The target is a Cupin 2 conserved barrel domain protein from Actinomycetes.

Target sequence: MNTGRTVRGGDTAPRDGEHWADYPGWVRELPEADVRFPGARGHLVGGMHGQVVLWSFPDGGTVLSHAHGPQLGFVIAGQVDLETPDGVVSYHSGGCFSLARDEPHGAVIHPRSLVVEVFQEHDRHSARPSGNPRPGTGDA

Starting minibinder: SEAERDLELLILLLRLLIPLFEKAADLGLNDEQVKEILEMIAEAKKDIENGKNDKAIFLKLLDIALRILYDIFDGGGKGPAAARRQANQ

Backbone model:
């Protein structure tokens, strides 16, 4: 059950998750984030003022409480249960949250979730070190 | 089609940006900052309606999100830019 404490809670009905399984095909051509989180895949977009990560959690997952520089989170599909000292707030498709510098938080991410995170830090995540991306790989 | 799905994702992201911007305006952005962000949003909406390149529009929307975040936490408002405590890193 959602706690209902979202930035835009309730003004957008959740969509059928079947159509939100994937990002656009060009996302797979972006550098992949080097993470050890089982089942998560992230693709990196460098911005003028920071870093964006386009996350896919096909099997969901648990993010342990941590802190870092400021971020925004956008739930494109699925569900994120954001955990802070004040409690748990659930965000569905259309949900958006912000976290201030050093604000402690963790999350339970439901299966088949797509989450866009926007970080003020340029290098929040490193690109996967498996060599140069192959030209034409993932042409779709 | 893939293009129609990309458009739906762009519209969703745009709908998320507006309420964050409204909060940023309450946090003391000056009139020029507000105007600039509104112009970026309006341009993005027009590009979406005209079926422009999905990747370019998506990246533009994310850049708007970055600017809102930056204005909320580091460089926005009438007060001095809140030091990011770079000396305390």
């Amino acid at each position: 059950m959602n706690t209902g404490r979202t930035v835009r809670g309730g003004d957008t009905a959740p969509r059928d998750g079947e159509h939100w399984a994937d990002y656009p095909g060009w996302v797979r051509e972006l550098p992949e984030a080097d993470v050890r989180f089982p089942g998560a895949r992230g693709h990196l977009v460098g911005g003028m003022h920071g870093q964006v990560v386009l996350w896919s959690f096909p099997d969901g997952g648990t993010v342990l409480s941590h802190a870092h520089g400021p971020q925004l989170g956008f739930v494109i599909a699925g569900q994120v249960d954001l955990e802070t000292p004040d409690g748990v707030v659930s965000y569905h498709s259309g949900g958006c949250f912000s976290l201030a510098r050093d604000e402690p938080h963790g999350a339970v991410i439901h299966p088949r979730s797509l989450v866009v995170e926007v970080f003020q830090e340029h290098d929040r995540h490193s690109a996967r070190p498996s060599g140069n991306p192959r030209p034409g790989t993932g042409d779709a | 089609s893939e293009a129609e799905r990309d458009l739906e994702l762009l519209i969703l992201l745009l709908r998320l940006l507006i309420p964050l911007f409204e909060k940023a305006a309450d946090l003391g952005l000056n009139d020029e900052q507000v105007k600039e962000i509104l112009e970026m949003i309006a341009e993005a909406k027009k590009d979406i309606e005209n079926g422009k390149n999905d990747k370019a529009i998506f990246l533009k929307l994310l850049d708007i999100a970055l600017r809102i975040l930056y204005d909320i936490f580091d460089g926005g408002g009438k007060g001095p830019a809140a030091a990011r405590r770079q000396a305390n890193q």

Every structure and every effect on binding described here is a computational prediction, not a measurement.

## Trial 1: Two leucines in helix 1

Leu10→Ser/Leu12→Arg put polar residues into the first helix of the starting binder, which could not be placed reliably on the target. With this pair, predicted binding improved greatly. Ser10 formed a hydrogen bond to the target's Trp26, while Arg12 found no lasting partner. The bond may have helped fix the helix in place, though this trial could not separate the mutations. Both were carried forward in the parent, the best design so far.

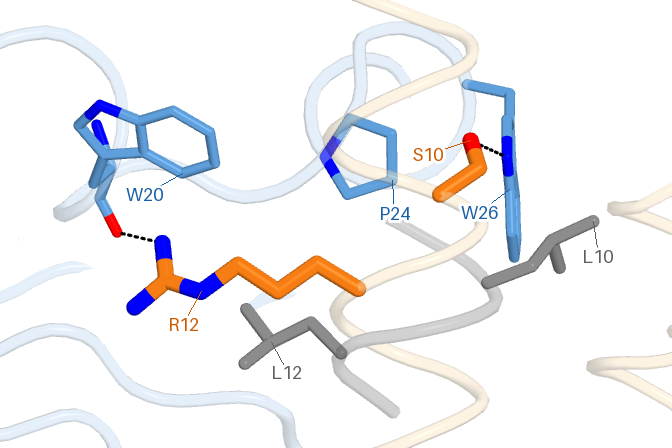
Leu10→Ser/Leu12→Arg near target Trp20, Pro24 and Trp26, with old side chains in gray, new ones in orange and target residues in blue. Throughout, dashed lines are the polar contacts of just the one model drawn; the text follows the consensus of the predictions, so the two can differ.

## Trial 2: Positions 9 and 69

Leu9→Val/Leu69→Tyr changed a helix 1 leucine resting on target Pro24 and a helix 3 leucine nestled among target Pro70, Gln71, Leu72, Val118, Phe119 and Gln120. The variant was predicted to bind far worse than the parent. Val9 still touched Pro24. Tyr69 hydrogen-bonded to the backbone of Pro70 and Gln120 but stopped packing against Pro70 through Leu72, and the binder shifted. The ring may have been too large for that site.

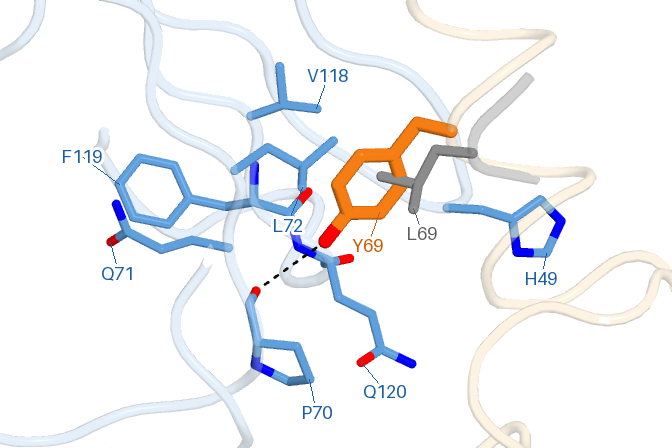
Leu69→Tyr among target Pro70, Gln71, Leu72, Val118, Phe119 and Gln120.

## Trial 3: Positions 6 and 10

Asp6→Tyr/Ser10→Asn replaced the binder's hydrogen-bond partners for the target's Gly25 backbone and Trp26, respectively. Introduced into the parent, the pair was a large setback for modelled binding. Tyr6 lay against target Pro24 and Trp26 and bonded to the latter, but Asn10 held nothing steadily. The binder slid toward target Ser93 and Gly94, and its Leu13 left target Tyr23 and Pro24, suggesting that the smaller residues had kept helix 1 aligned.

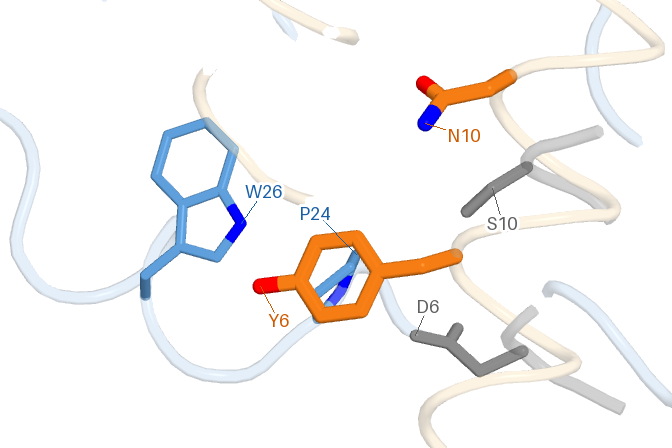
Asp6→Tyr/Ser10→Asn beside target Pro24 and Trp26.

## Trial 4: Positions 55 and 58

Lys55→Tyr/Phe58→His altered two helix 3 residues that leaned on target Trp26, with Phe58 also reaching target Leu54. Here computed binding suffered badly. Both new rings touched Trp26, and His58 added a hydrogen bond to it, but the Leu54 contact disappeared. The smaller, more polar histidine may have suited this greasy patch poorly, although Tyr55 could also have contributed.

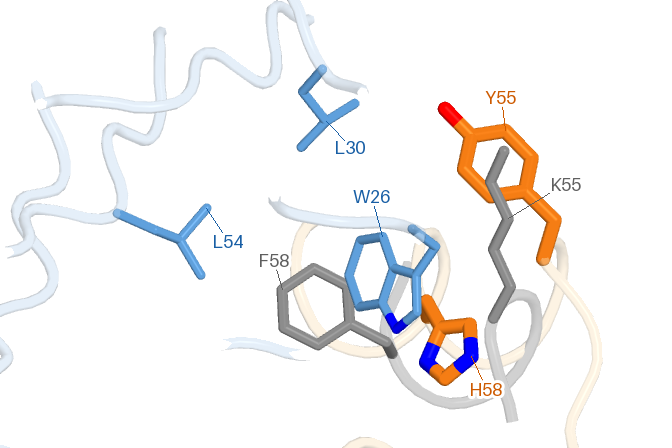
Lys55→Tyr/Phe58→His with target Trp26, Leu30 and Leu54.

## Trial 5: Tyrosine at 23

Lys23→Tyr replaced a helix 1 lysine that hydrogen-bonded to the target's Gly94 backbone and lay against its Cys96. This variant was expected to bind far worse than the parent. It had no dependable placement on the target, so new contacts could not be read. A rigid ring probably could not mimic the way a flexible lysine reaches a backbone carbonyl.

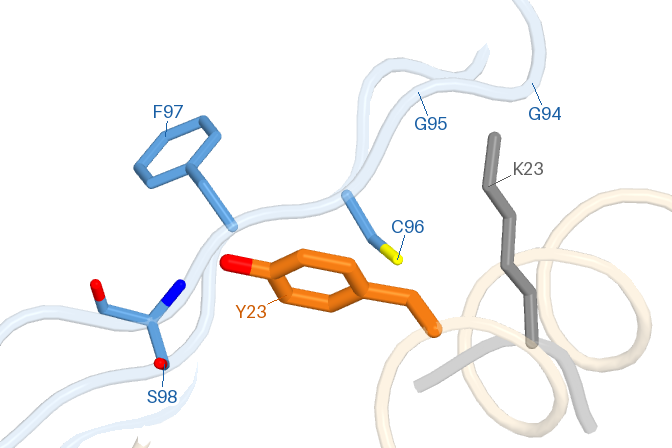
Lys23→Tyr overlaid on the parent's pose, beside target Gly94 through Ser98.

## Trial 6: Positions 20 and 23

Leu20→Phe/Lys23→Gly removed the same lysine and enlarged a binder leucine that touched target Phe74 and Gly94. The combination was a major blow to predicted binding. Phe20 met target Phe74 and Cys96, Gly23 made no stable contact, and the binder's Leu13 moved from target Tyr23 and Pro24 to Ile76. Together with trial 5, this suggested that the lysine mattered, though the extra bulk at 20 may also have hurt.

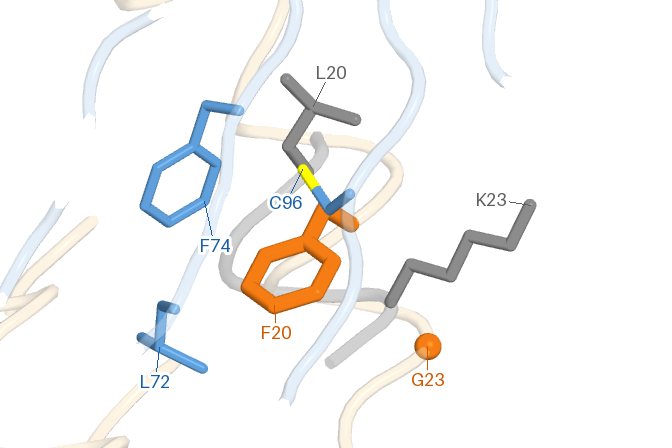
Leu20→Phe/Lys23→Gly near target Leu72, Phe74 and Cys96.

## Trial 7: Glycine at 13

Leu13→Gly deleted the binder side chain that covered target Tyr23 and Pro24. Modelled binding fell sharply. Glycine made no lasting contact, and as the binder moved, Asp6 and Ser10 lost their hydrogen bonds and Leu9 left target Pro24. Leu13 apparently anchored this whole stretch to the target, and glycine's flexibility may have loosened the helix as well.

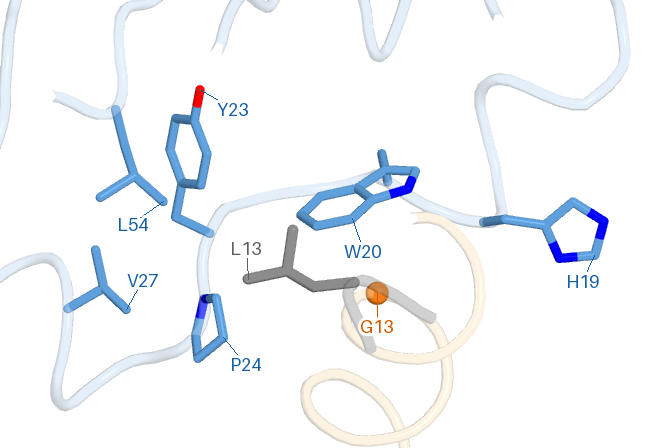
Leu13→Gly facing target Trp20, Tyr23, Pro24 and Val27.

## Trial 8: Isoleucine at 10

Ser10→Ile exchanged the serine bonded to target Trp26 for a branched, nonpolar residue. The Ile10 variant bound far worse than the parent in the prediction. Ile10 found no regular partner, the binder's Asp6 switched from target Gly25 to Trp26, and its Leu13 came away from target Tyr23 and Pro24. As a lone mutation, this pointed to a preference for serine's small size and hydroxyl group.

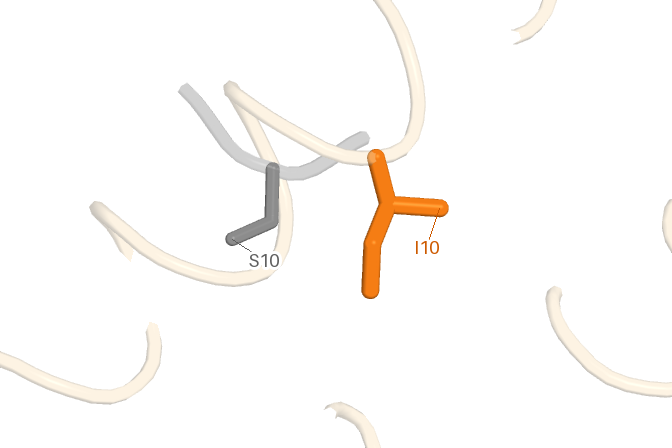
Ser10→Ile, with no target residue close enough to be drawn.

## Trial 9: Alanine at 9

Leu9→Ala trimmed a binder side chain that rested on target Pro24. In this binder, the mutation was an improvement for predicted binding, and it joined the parent. Ala9 still reached Pro24, so a methyl group seemed sufficient there. The binder resettled, bringing Lys23, Leu27 and Asp71 to target Gly9, Val7 and Arg5, respectively, while its Leu17 left target Ile76. Less bulk may have allowed a more comfortable fit.

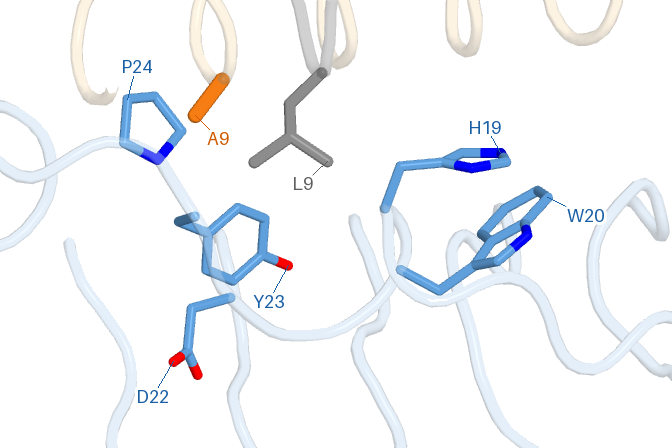
Leu9→Ala beside target Trp20, Asp22, Tyr23 and Pro24.

## Trial 10: Lysine at 58

Phe58→Lys put a charged chain in place of the binder ring spanning target Trp26 and Leu54. Against the new parent, computed binding dropped steeply. Lys58 touched target Val45 instead, and the binder shifted, losing helix 1 contacts with target Pro24, Gly9 and Val7. Like the histidine variant, this suggested that the patch favored a large hydrophobic side chain.

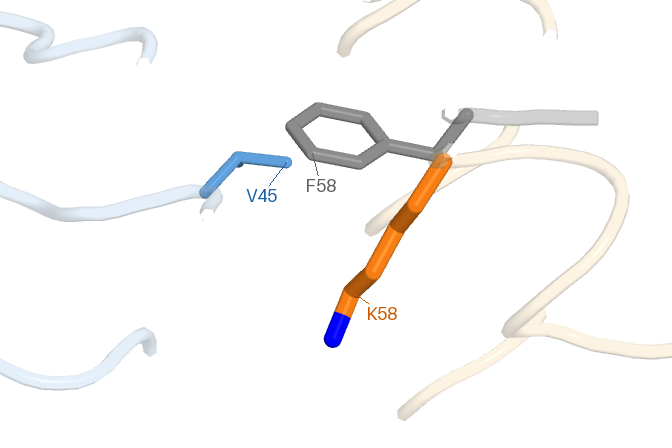
Phe58→Lys next to target Val45.

## Trial 11: Positions 10 and 16

Ser10→Leu/Leu16→Val changed the binder serine that touched target Pro24 and bonded to Trp26, along with a leucine lying on target Trp20. The variant was predicted to bind much more weakly than the parent. Leu10 only grazed Pro24, Val16 settled on target Ile76, and the binder's Ala24 left target Phe74. Given trial 8, losing the serine was a likely cause, with the valine's share unknown.

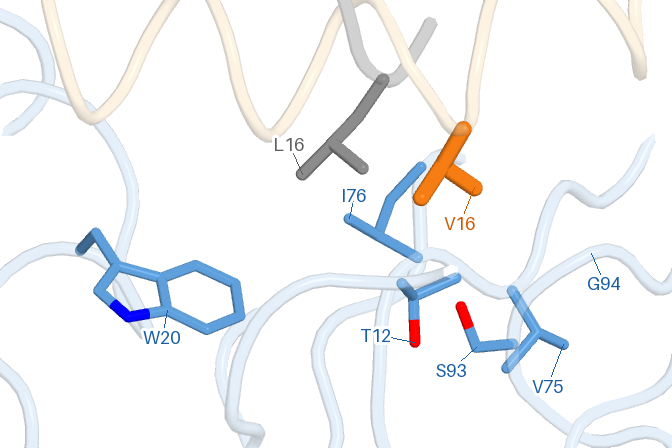
Leu16→Val among target Trp20, Ile76, Ser93 and Gly94.

## Trial 12: Positions 27 and 73

Leu27→Val/Phe73→Tyr shortened a helix 1 residue touching target Val7 and added a hydroxyl to a helix 3 ring set against target Pro70, Ser98, Leu99 and Ala100. The pair was a setback for modelled binding. Tyr73 kept those neighbors and gained hydrogen bonds to Ser98 and the backbone of Leu99 and Ala100, while Val27 lost its hold. The new bonds may not have repaid the lost packing or the cost of taking a hydroxyl out of water.

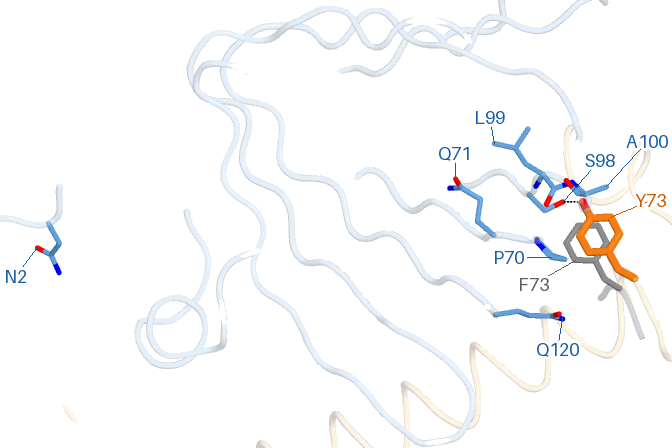
Phe73→Tyr against target Pro70, Ser98, Leu99 and Ala100.

## Trial 13: Positions 54 and 66

Asp54→Pro/Leu66→Phe changed two helix 3 residues, an aspartate that just brushed target Trp26 and a leucine that met target Gly50 and Val118. Predicted binding improved, and both mutations entered the parent. Phe66 kept the leucine's partners and added target His49, Gln51 and Val52, although the binder let go of target Arg5, Val7 and Gly9. The ring probably filled its site more fully. Pro54 had no consistent contact but might have steadied the start of the helix, so neither mutation could take sole credit.

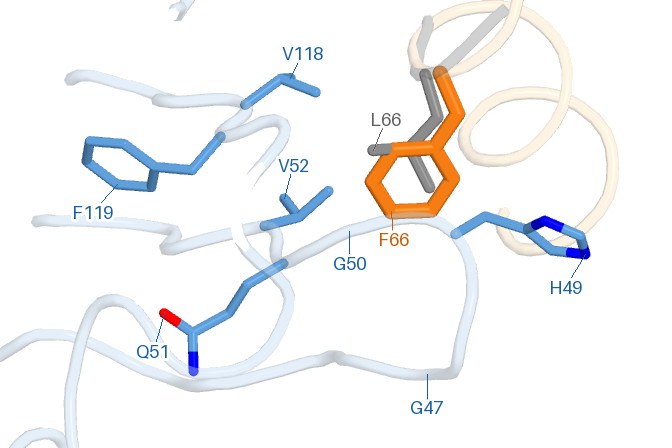
Leu66→Phe among target His49, Gly50, Gln51, Val52 and Val118.

## Trial 14: Positions 68 and 80

Ile68→Trp/Pro80→Ile replaced a helix 3 residue lying against target Leu72 and a binder loop proline that skimmed target Ser98. The variant was computed to bind far worse than the updated parent. Trp68 made no stable contact, Ile80 reached target Ala100, and the binder's Phe73 lost target Ser98 and Leu99. Either the bulky tryptophan or the altered loop could have unseated this end of the interface.

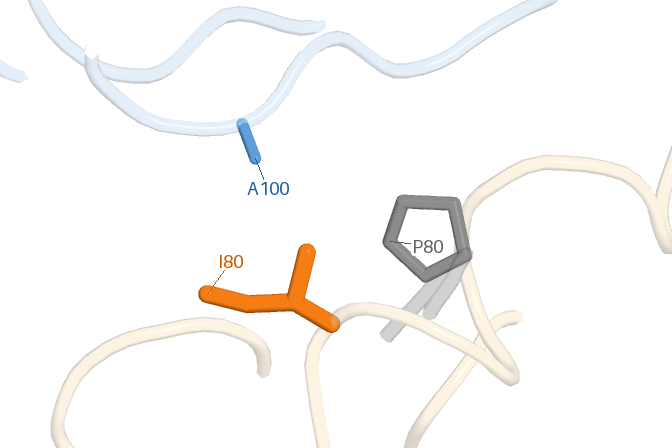
Pro80→Ile beside target Ala100.

## Trial 15: Positions 62 and 71

Leu62→Val/Asp71→Tyr changed a helix 3 leucine touching target Val45 and Val52 and an aspartate that now had no regular partner. Together they were a neutral change for expected binding, and the parent was kept. Val62 held both valines, the binder's Phe58 also reached target Val45, and Tyr71 stayed unengaged. A smaller aliphatic residue seemed adequate at 62.

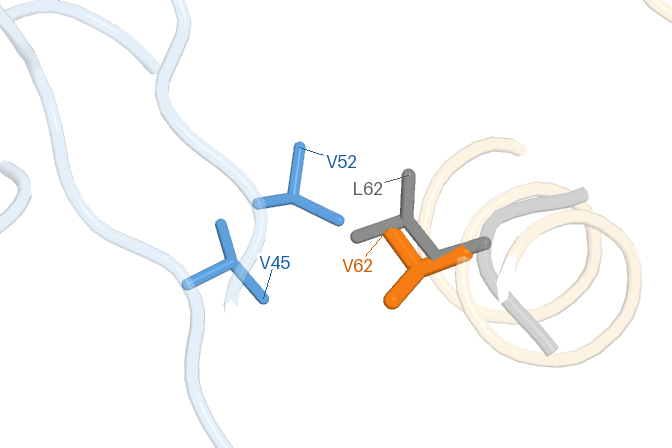
Leu62→Val against target Val45 and Val52.

## Trial 16: Isoleucine at 21

Phe21→Ile removed a helix 1 ring that met target Phe74. Modelled binding was essentially unaffected, and the mutation was not retained. Ile21 still touched Phe74, now joined by the binder's Leu17, while its Ile68 left target Leu72. The position appeared to need no aromatic ring to make its contact.

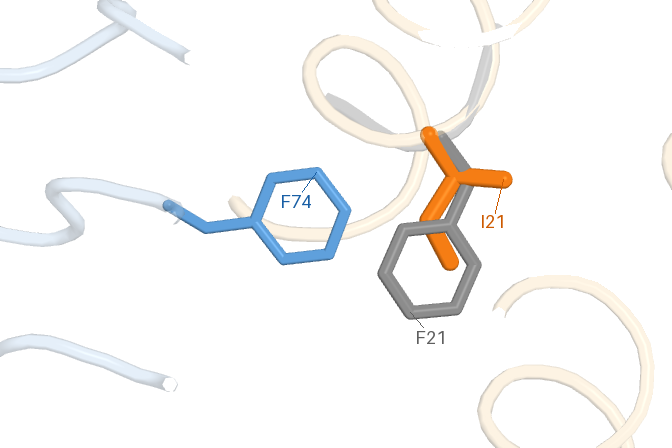
Phe21→Ile next to target Phe74.

## Trial 17: Positions 16 and 62

Leu16→Lys/Leu62→Val altered one binder leucine now resting on target Ile76 and another on target Val45 and Val52. The variant was predicted to bind about as well as the parent, which stayed in place. Both residues kept those partners, and Lys16 added a salt bridge to target Glu18 and hydrogen bonds to target Ser93 and the Ile76 backbone. The contacts alone did not explain the tie, though polar groups often gain little by trading water for a protein partner.

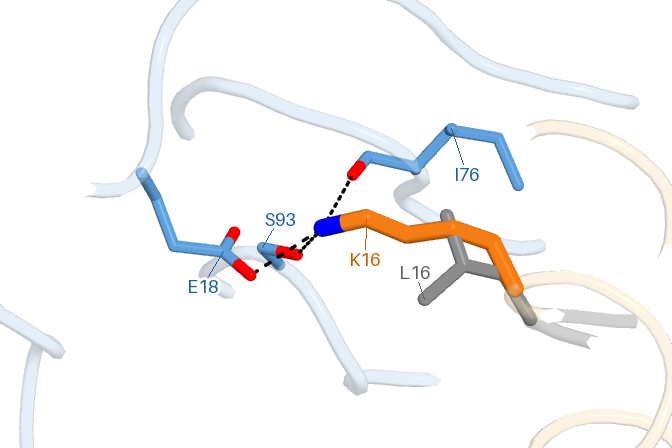
Leu16→Lys with target Glu18, Ile76 and Ser93.

## Trial 18: Positions 21 and 55

Phe21→Leu/Lys55→Ala shrank binder side chains that touched target Phe74 and Trp26, respectively. Introduced into the parent, the pair made little difference to computed binding and was not carried forward. Leu21 and Ala55 each kept their partner, suggesting that modest nonpolar contact was enough at both sites.

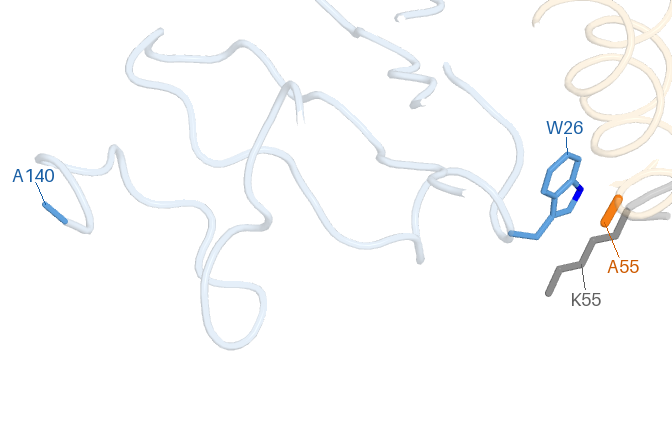
Lys55→Ala near target Trp26 and Ala140.

## What the target wants

The best design overall was the trial 13 variant, carrying Leu9→Ala/Leu10→Ser/Leu12→Arg/Asp54→Pro/Leu66→Phe. It had a confidently modelled interface and was predicted to bind far better than the start.

Final sequence: SEAERDLEASIRLLRLLIPLFEKAADLGLNDEQVKEILEMIAEAKKDIENGKNPKAIFLKLLDIAFRILYDIFDGGGKGPAAARRQANQ

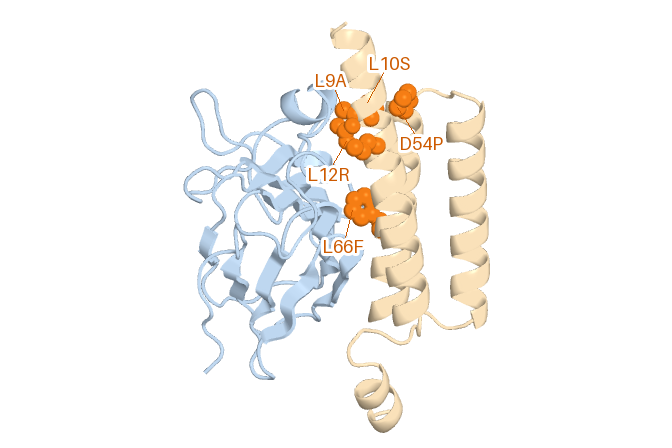
The whole final complex, with the target in pale blue, the binder in pale orange and side chains that differ from the start as orange spheres.

On binder helix 1, the predictions favored a small residue at 9 against target Pro24, serine at 10 bonded to target Trp26, leucine at 13 over target Tyr23 and Pro24, and lysine at 23 reaching the target's Gly94 backbone. Single mutations supported each of these choices. The binder's Asp6, bonded to the target's Gly25 backbone, and its Leu20, on target Phe74, also looked worth keeping, though they were changed only in pairs.

On helix 3, the predictions favored hydrophobic packing, most clearly from phenylalanine at 58 across target Trp26 and Leu54. Paired mutations suggested phenylalanine at 66 against target His49 through Val52, aliphatic residues at 68 and 69 near target Leu72, and phenylalanine at 73 beside target Ser98 through Ala100. Binder positions 16, 21, 55 and 62 were more forgiving.

The changes to avoid, by these predictions, were larger residues at binder position 10, glycine at 13, loss of the lysine at 23, polar residues at 58 and, less certainly, bulky rings at 68 or 69. Extra hydrogen bonds repeatedly came without better predicted binding, so the favored design kept its well-placed polar contacts and surrounded them with hydrophobic side chains of the right size.